Designing a minibinder against UPF0301 protein CMN45_07840

The target is UPF0301 protein CMN45_07840, from Alphaproteobacteria.

Target sequence: MMKNALTGQLLIASPQIDDTRFANSVILICKHDSDQAMGLIINQKVNNLDLDALTSQLDIGTPLFNGDVPIHYGGPVEKSRGIVLHSKDHMIPESIIIGDVAAMTANIRIISEIAEGHGPSEFIIALGHAGWTAGQLEKEIKDNCWITMPYAHDLVFSCLSRNQWQDCYSRLGIATEHMSSSIGHA

Starting binder sequence: SIRREVLRIFQENPLDLRVLFEKIKRLKDENEGEISQDLRRRLGRMMFELFLIALENEEELEEIVRAFAADEEQAEEFRREWREHQRQ

Predicted structure:
């Protein structure tokens, strides 16, 4: 078992990160052990992709979901596969607990339960995920590609923040005004 | 109705785009004579928008176009939009 497992913590992309797919990303680490790490980007919505809006194009008259259901870009791995990150107030047998702070579920039933109004009270639907092989995440942190931060429920599930990346840096006490001109425009 | 069966497919299957592709394509193919041109265009738009982030090359794009574009006009719309997306 790893001494410093990061499951349930946030990774915040450093301005030094070279991979543009992760620029300004905030990642919840869903799994971290000696063999691998896996995470979900929680702050990047897929443009114009909302399950309720998509299905409303079929002109059924009654929405299937209770409100907007935006889909997030979870990362570059398996972009055709969806994962639901959600609160623990509703679980199914296939749900996997993330560091005692949240759950993730890839199984079909969680989507149908959300549609029926019986699902978790808070959820994010993501396509794709981020993955690291053995030792890779630890090396990237040592190389200053990521800053770690304790889980913050309101940054993960609150839709009030216009810039979760900036908010993470603010909570850490790190000034970002000299970084990217595109970040934090209000 | 076919519309409600599409919605059931979204509700009853994992958000796995390959599974959704196959099930919705089968439903469309099995009901070919019952689908209006308006519904064809709506389904095509829905499927293109759903898959856009996952389409990594022109071969994958053309698979969506072949299966779901209602006509050549819509096929060209999807190709143009996909190429623009790739430049971002």
């Amino acid at each position: 078992m790893m001494k410093n497992a990061l499951t349930g913590q946030l990774l915040i992309a450093s301005p030094q990160i070279d991979d543009t797919r992760f620029a300004n990303s905030v990642i919840l680490i869903c799994k971290h052990d000696s063999d691998q790490a896996m995470g979900l980007i929680i702050n990047q919505k897929v443009n114009n992709l909302d399950l309720d809006a998509l299905t409303s194009q079929l002109d059924i008259g009654t929405p299937l979901f209770n409100g907007d259901v935006p889909i997030h870009y979870g990362g570059p791995v398996e972009k055709s596969r969806g994962i639901v990150l959600h609160s623990k107030d509703h679980m199914i047998p296939e749900s996997i607990i993330i560091g005692d702070v949240a759950a993730m579920t890839a199984n079909i039933r969680i989507i149908s339960e959300i549609a029926e109004g019986h699902g978790p009270s808070e959820f994010i639907i993501a396509l794709g995920h981020a993955g690291w092989t053995a030792g890779q995440l630890e090396k990237e942190i040592k190389d200053n590609c990521w800053i770690t931060m304790p889980y913050a429920h309101d940054l993960v599930f609150s839709c009030l923040s216009r810039n979760q990346w900036q908010d993470c840096y603010s909570r850490l006490g790190i000034a970002t005004e000299h970084m990217s001109s595109s970040i934090g425009h209000a | 109705s076919i519309r409600r069966e599409v919605l059931r497919i979204f509700q009853e299957n994992p958000l796995d785009l390959r599974v959704l592709f196959e099930k919705i394509k089968r439903l469309k193919d099995e009901n070919e004579g019952e689908i209006s041109q308006d519904l064809r265009r709506r389904l095509g738009r829905m499927m293109f928008e759903l898959f856009l982030i996952a389409l990594e090359n022109e071969e994958e794009l053309e698979e969506i176009v072949r299966a779901f574009a209602a006509d050549e006009e819509q096929a060209e719309e999807f190709r143009r939009e996909w190429r623009e997306h790739q430049r971002q």

All structures, and the effect of every change, are computed predictions rather than measurements.

1. Q: Binder arginine 18, in the second helix, only grazes the target's Ser80. Change it to glutamine: which is predicted to bind more strongly, the mutant or the baseline, meaning the best design so far? A: The baseline. Gln18 makes no steady contact, though losing so light a touch hardly explains the decline.

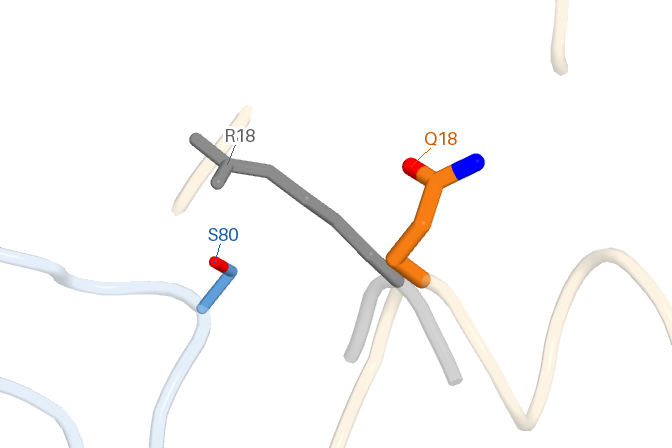
Arginine 18 to glutamine near Ser80, with the old side chain gray, the new one orange and target residues blue. Here and below, any dashes link polar atoms that lie close in one sampled model; the description keeps to bonds found in a majority of the models.

2. Q: Is predicted binding lost with valine 6 to alanine, phenylalanine 10 to tyrosine and aspartate 16 to glutamate? Val6 rests on the target's Leu58, Phe10 on its Leu51 and Thr55, and Asp16 forms a salt bridge with its Arg81. A: Yes, it falls sharply. The mutant has no reliable pose, so these conservative-looking changes cannot be judged separately.

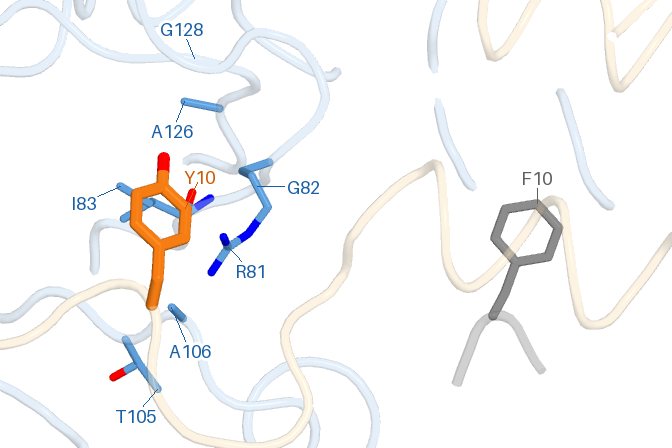
Phenylalanine 10 to tyrosine, laid onto the earlier pose, with target residues including Arg81, Gly82 and Ile83.

3. Q: Proline 14, in the loop after the binder's first helix, touches the target's Ile108. Does proline 14 to leucine strengthen or weaken the modelled complex? A: It strengthens it, and becomes the baseline. Leu14 reaches the target's Ile125, while neighboring Leu15 trades the target's Leu127 for Val84, Ala106 and Ile111. A longer side chain and a freer backbone probably help the loop settle into this hydrophobic patch.

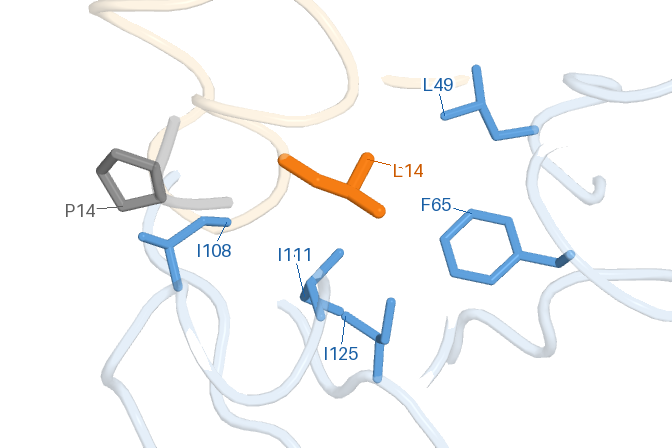
Proline 14 to leucine near the target's Ile108, Ile111 and Ile125, with the old binder laid onto the new pose.

4. Q: Take phenylalanine 10 to asparagine, arginine 18 to threonine, glutamate 49 to glycine and alanine 54 to tyrosine. In the baseline these respectively brush the target's Leu54, hydrogen-bond to Ser80, skim Val46 and lie against Lys79. Is the mutant predicted to be stronger or weaker? A: Much weaker, with no dependable placement. Losing a hydrophobic ring or loosening a helix with glycine could contribute, but neither is tested alone.

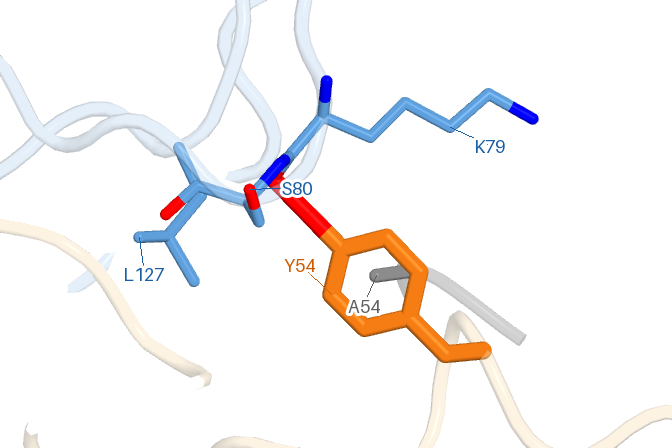
Alanine 54 to tyrosine beside the target's Lys79, Ser80 and Leu127.

5. Q: Gln11 touches the target's Leu64, Arg18 bonds to its Ser80, and Phe51 has no steady partner on it. Which is predicted to bind better, the baseline or a mutant with glutamine 11 to leucine, arginine 18 to lysine and phenylalanine 51 to asparagine? A: The baseline, by far. The binder adopts a different pose, where Leu11 and Lys18 lack steady contacts and Asn51 hydrogen-bonds to the target's Gln57. Phe51 may have supported the binder's own fold.

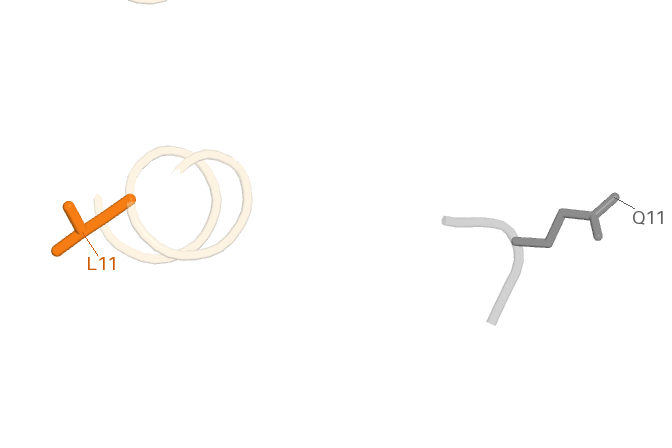
Glutamine 11 to leucine, with the old binder laid onto the new pose and no target residue near enough to draw.

6. Q: Binder Leu15 pairs its backbone with the target's Gly82 and nestles among Val84, Ala106, Ile108 and Ile111. Does leucine 15 to alanine cost predicted binding? A: Yes, heavily. Ala15 keeps its hold on Gly82, including the hydrogen bond, but loses the rest. Backbone pairing apparently cannot replace a side chain that fills the pocket.

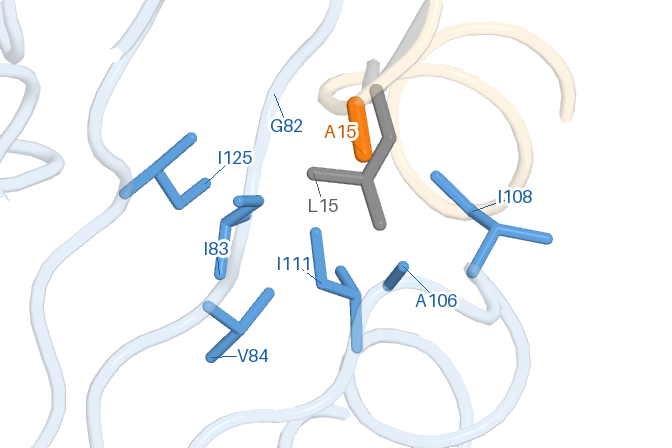
Leucine 15 to alanine among the target's Gly82, Val84, Ala106, Ile108 and Ile111.

7. Q: Do leucine 7 to phenylalanine, leucine 43 to methionine and leucine 50 to lysine strengthen or weaken the modelled complex? Leu7 sits on the target's Ile60 and Leu64, Leu43 has no steady contact, and Leu50 grazes its Ile71 and Leu127. A: They weaken it greatly. Phe7 meets the target's Leu54, Thr55, Leu58 and Ile60, but both it and Gln11 leave Leu64. Met43 still lacks a partner. Lys50 puts a charge near hydrophobic target residues, one possible cost.

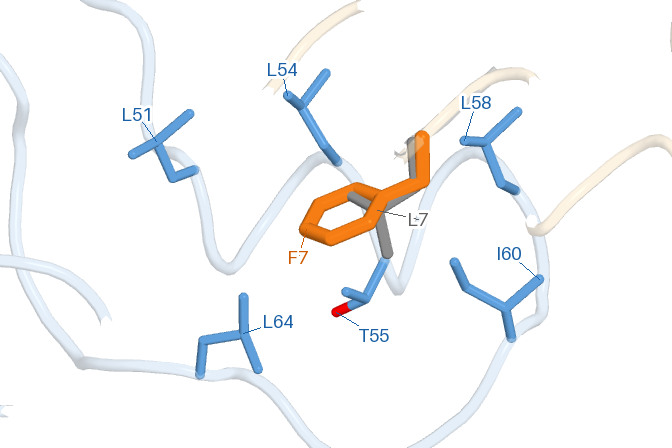
Leucine 7 to phenylalanine with the target's Leu54, Thr55, Leu58, Ile60 and Leu64.

8. Q: Consider arginine 3 to methionine, leucine 17 to glutamine, methionine 46 to aspartate and alanine 54 to aspartate. On the target, Arg3 bonds to the Leu58 backbone and touches Ile60, Leu17 contacts Ser80 and Leu127, Met46 covers Leu54, and Ala54 meets Lys79. Should we expect a stronger or a weaker binder? A: A far weaker one is predicted. Gln17 keeps its predecessor's contacts and Asp54 gains a salt bridge to Lys79, but Met3 loses the hydrogen bond and Asp46 shifts to the target's Leu49. Polar groups against leucines may cost more than the bridge returns.

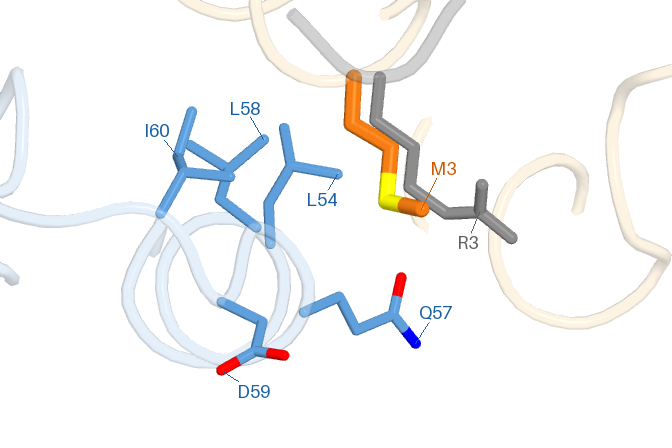
Arginine 3 to methionine near the target's Gln57, Leu58 and Ile60.

9. Q: Rank leucine 14 to phenylalanine, leucine 15 to alanine, methionine 46 to phenylalanine and phenylalanine 78 to leucine against the baseline. Leu14 touches the target's Ile125, Leu15 fills its pocket, Met46 covers its Leu54, and Phe78 has no steady contact. Which is predicted to bind more strongly? A: The baseline, by a wide margin, and the mutant's pose is uncertain. Ala15 is already costly alone, so little can be learned about the other changes.

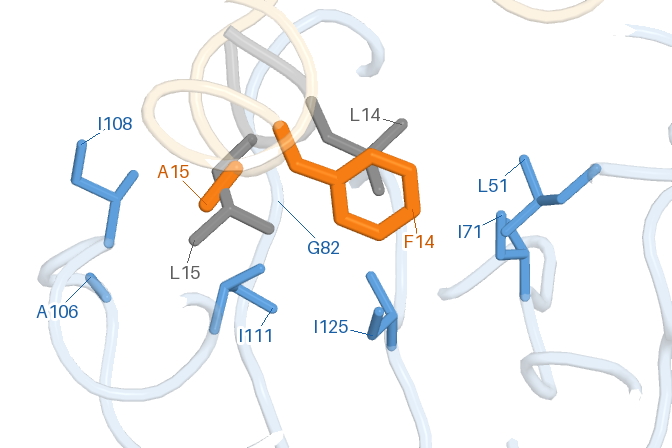
Leucine 15 to alanine and leucine 14 to phenylalanine near the target's Gly82, Ile108, Ile111 and Ile125.

10. Q: Is predicted binding lost with leucine 15 to methionine, glutamate 49 to leucine and leucine 50 to arginine? Leu15 occupies the pocket, while Glu49 skims the target's Val46 and Leu50 its Ile71 and Leu127. A: Yes, it drops steeply. Met15 keeps the pocket contacts and adds the target's Ile83, binder Leu49 meets target Asn48, and Arg50 meets target Leu49. A charge at position 50 is again a suspect, though not isolated.

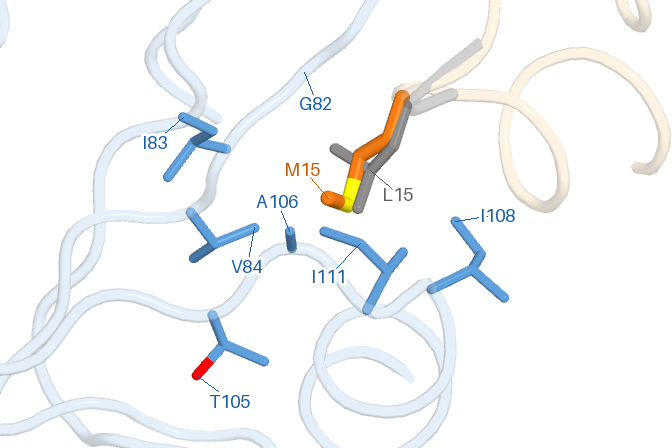
Leucine 15 to methionine among the target's Gly82, Ile83, Val84, Ile108 and Ile111.

11. Q: Besides Leu15 in the pocket, the binder has Arg42 on the target's Gln57, Met46 on its Leu54 and Glu49 near its Val46. Do leucine 15 to histidine, arginine 42 to glutamine, methionine 46 to lysine and glutamate 49 to glutamine tighten or loosen the modelled complex? A: They loosen it markedly. His15 retains only the Gly82 bond and Ile108, suggesting that a polar ring suits the pocket poorly. Gln42 moves to the target's Leu54, Lys46 to its Leu49 and Asp50 backbone, and Gln49 stays marginal.

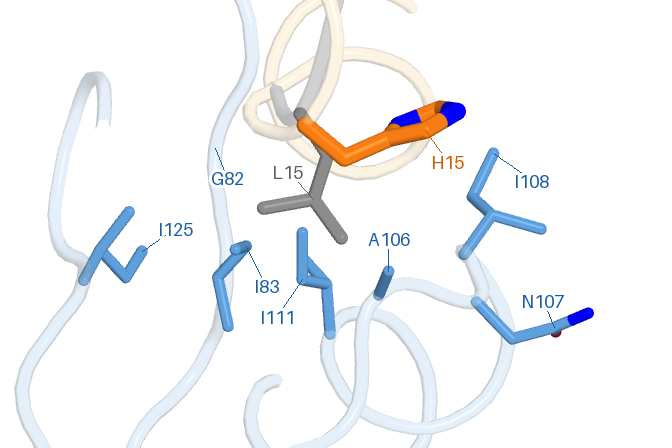
Leucine 15 to histidine near the target's Gly82, Ala106, Ile108 and Ile111.

12. Q: Try valine 6 to threonine, glutamine 11 to leucine, leucine 14 to isoleucine and isoleucine 64 to phenylalanine. The first three touch the target's Leu58, Leu64 and Ile125 respectively, while binder Ile64 has no steady contact. Is the predicted binder stronger or weaker? A: Stronger, and the whole set enters the baseline. Thr6 keeps Leu58, Leu11 spans the target's Leu64 and Phe65, Ile14 switches to Ile111, and Phe64 remains without a target partner. Broader hydrophobic cover from Leu11 may help, but it also appeared in mutant 5, so context matters.

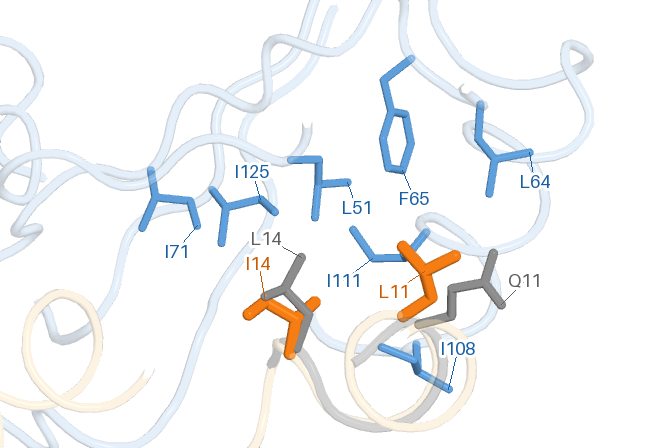
Leucine 14 to isoleucine and glutamine 11 to leucine with the target's Leu64, Phe65, Ile111 and Ile125.

13. Q: Binder Arg18 now lies only lightly against the target's Ser80. Which is predicted to bind more strongly, the baseline or arginine 18 to leucine? A: The baseline, by a long way, and the mutant cannot be placed reliably. As with glutamine, the contacts do not explain why arginine matters.

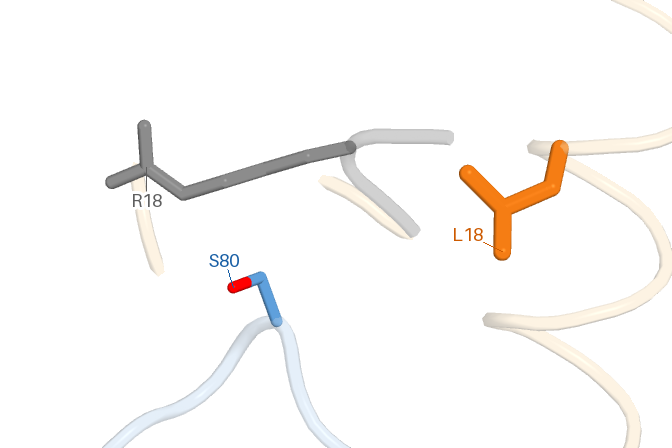
Arginine 18 to leucine, laid onto the earlier pose, beside the target's Ser80.

14. Q: Ala54, at the end of the binder's third helix, rests on the target's Lys79. Is predicted binding lost with alanine 54 to valine? A: No, it is about the same, and the baseline keeps alanine. Val54 also touches the target's Ser80, so this spot seems to tolerate a little more bulk without rewarding it.

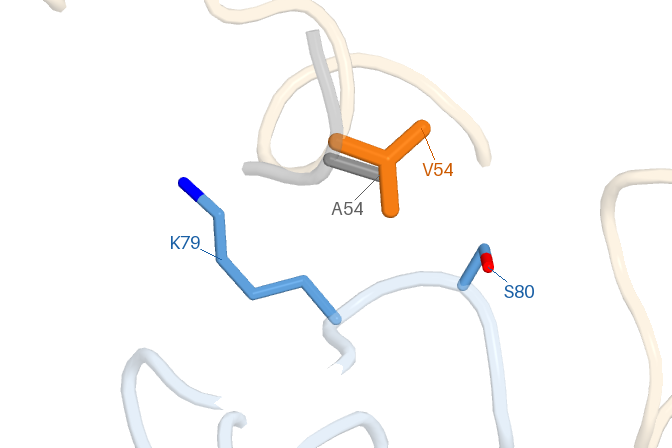
Alanine 54 to valine beside the target's Lys79 and Ser80.

15. Q: Leu11 covers the target's Leu64 and Phe65, Ile14 touches its Ile111, and Glu49 brushes its loop from Val46 to Asn48. Do leucine 11 to methionine, isoleucine 14 to methionine and glutamate 49 to lysine strengthen or weaken the modelled complex? A: They strengthen it, and all are kept. Met11 holds the same partners, Met14 reaches the target's Leu51, Ile111 and Ile125, and Lys49 makes only glancing contacts. Methionine's flexible reach at position 14 is a plausible reason, though the changes are not separated.

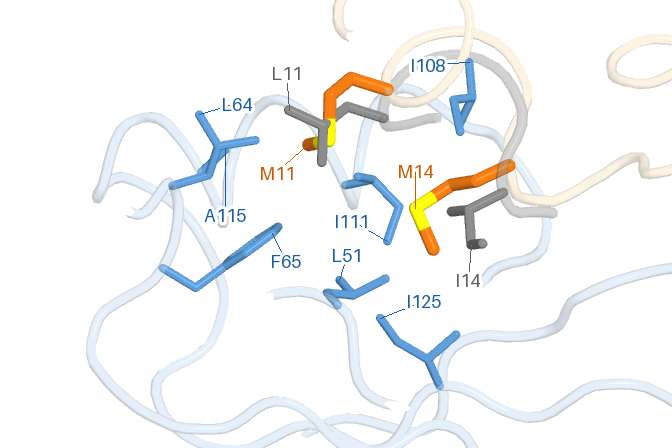
Leucine 11 to methionine and isoleucine 14 to methionine with the target's Leu51, Leu64, Phe65, Ile111 and Ile125.

The last mutant is the best overall, with a confidently modelled interface and far stronger predicted binding than the start. It carries Thr6, Met11, Met14, Lys49 and Phe64.

Final binder sequence: SIRRETLRIFMENMLDLRVLFEKIKRLKDENEGEISQDLRRRLGRMMFKLFLIALENEEELEEFVRAFAADEEQAEEFRREWREHQRQ

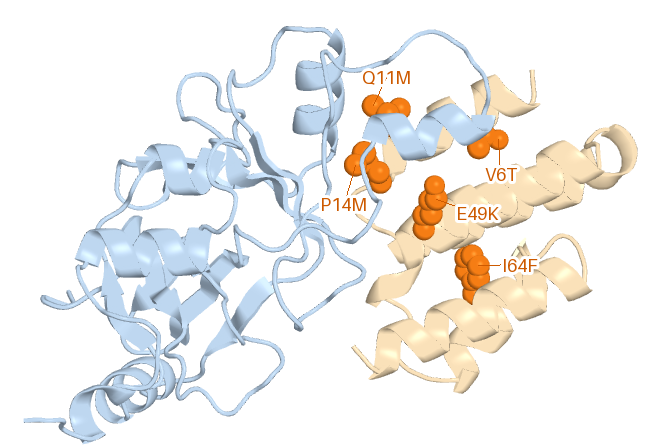
The final complex, with the target pale blue, the binder pale orange and side chains that differ from the start as orange spheres.

For this target, the predictions favor a hydrophobic binder loop held by backbone hydrogen bonds, from Leu15 to the target's Gly82 and from Leu17 to its Ser80. Position 15 needs a pocket-filling side chain such as leucine, and position 14 does better with a sizeable aliphatic one than with proline. In the first helix, Thr6, Leu7, Phe10 and Met11 cover the target's surface from Leu51 to Phe65. In the third, Met46 and Leu50 cover its Leu54, and Ile53 meets its Val46 and Leu127. Acidic Asp16 and Glu56 pair with the target's Arg81 and Lys79.

The predictions most clearly disfavor shrinking Leu15 to alanine or replacing Arg18, even though that arginine ends up near the like charge of the target's Arg81. More tentatively, since these changes came only in groups, they argue against polar residues at binder positions 10, 15 and 17, and against charges at 46 and 50.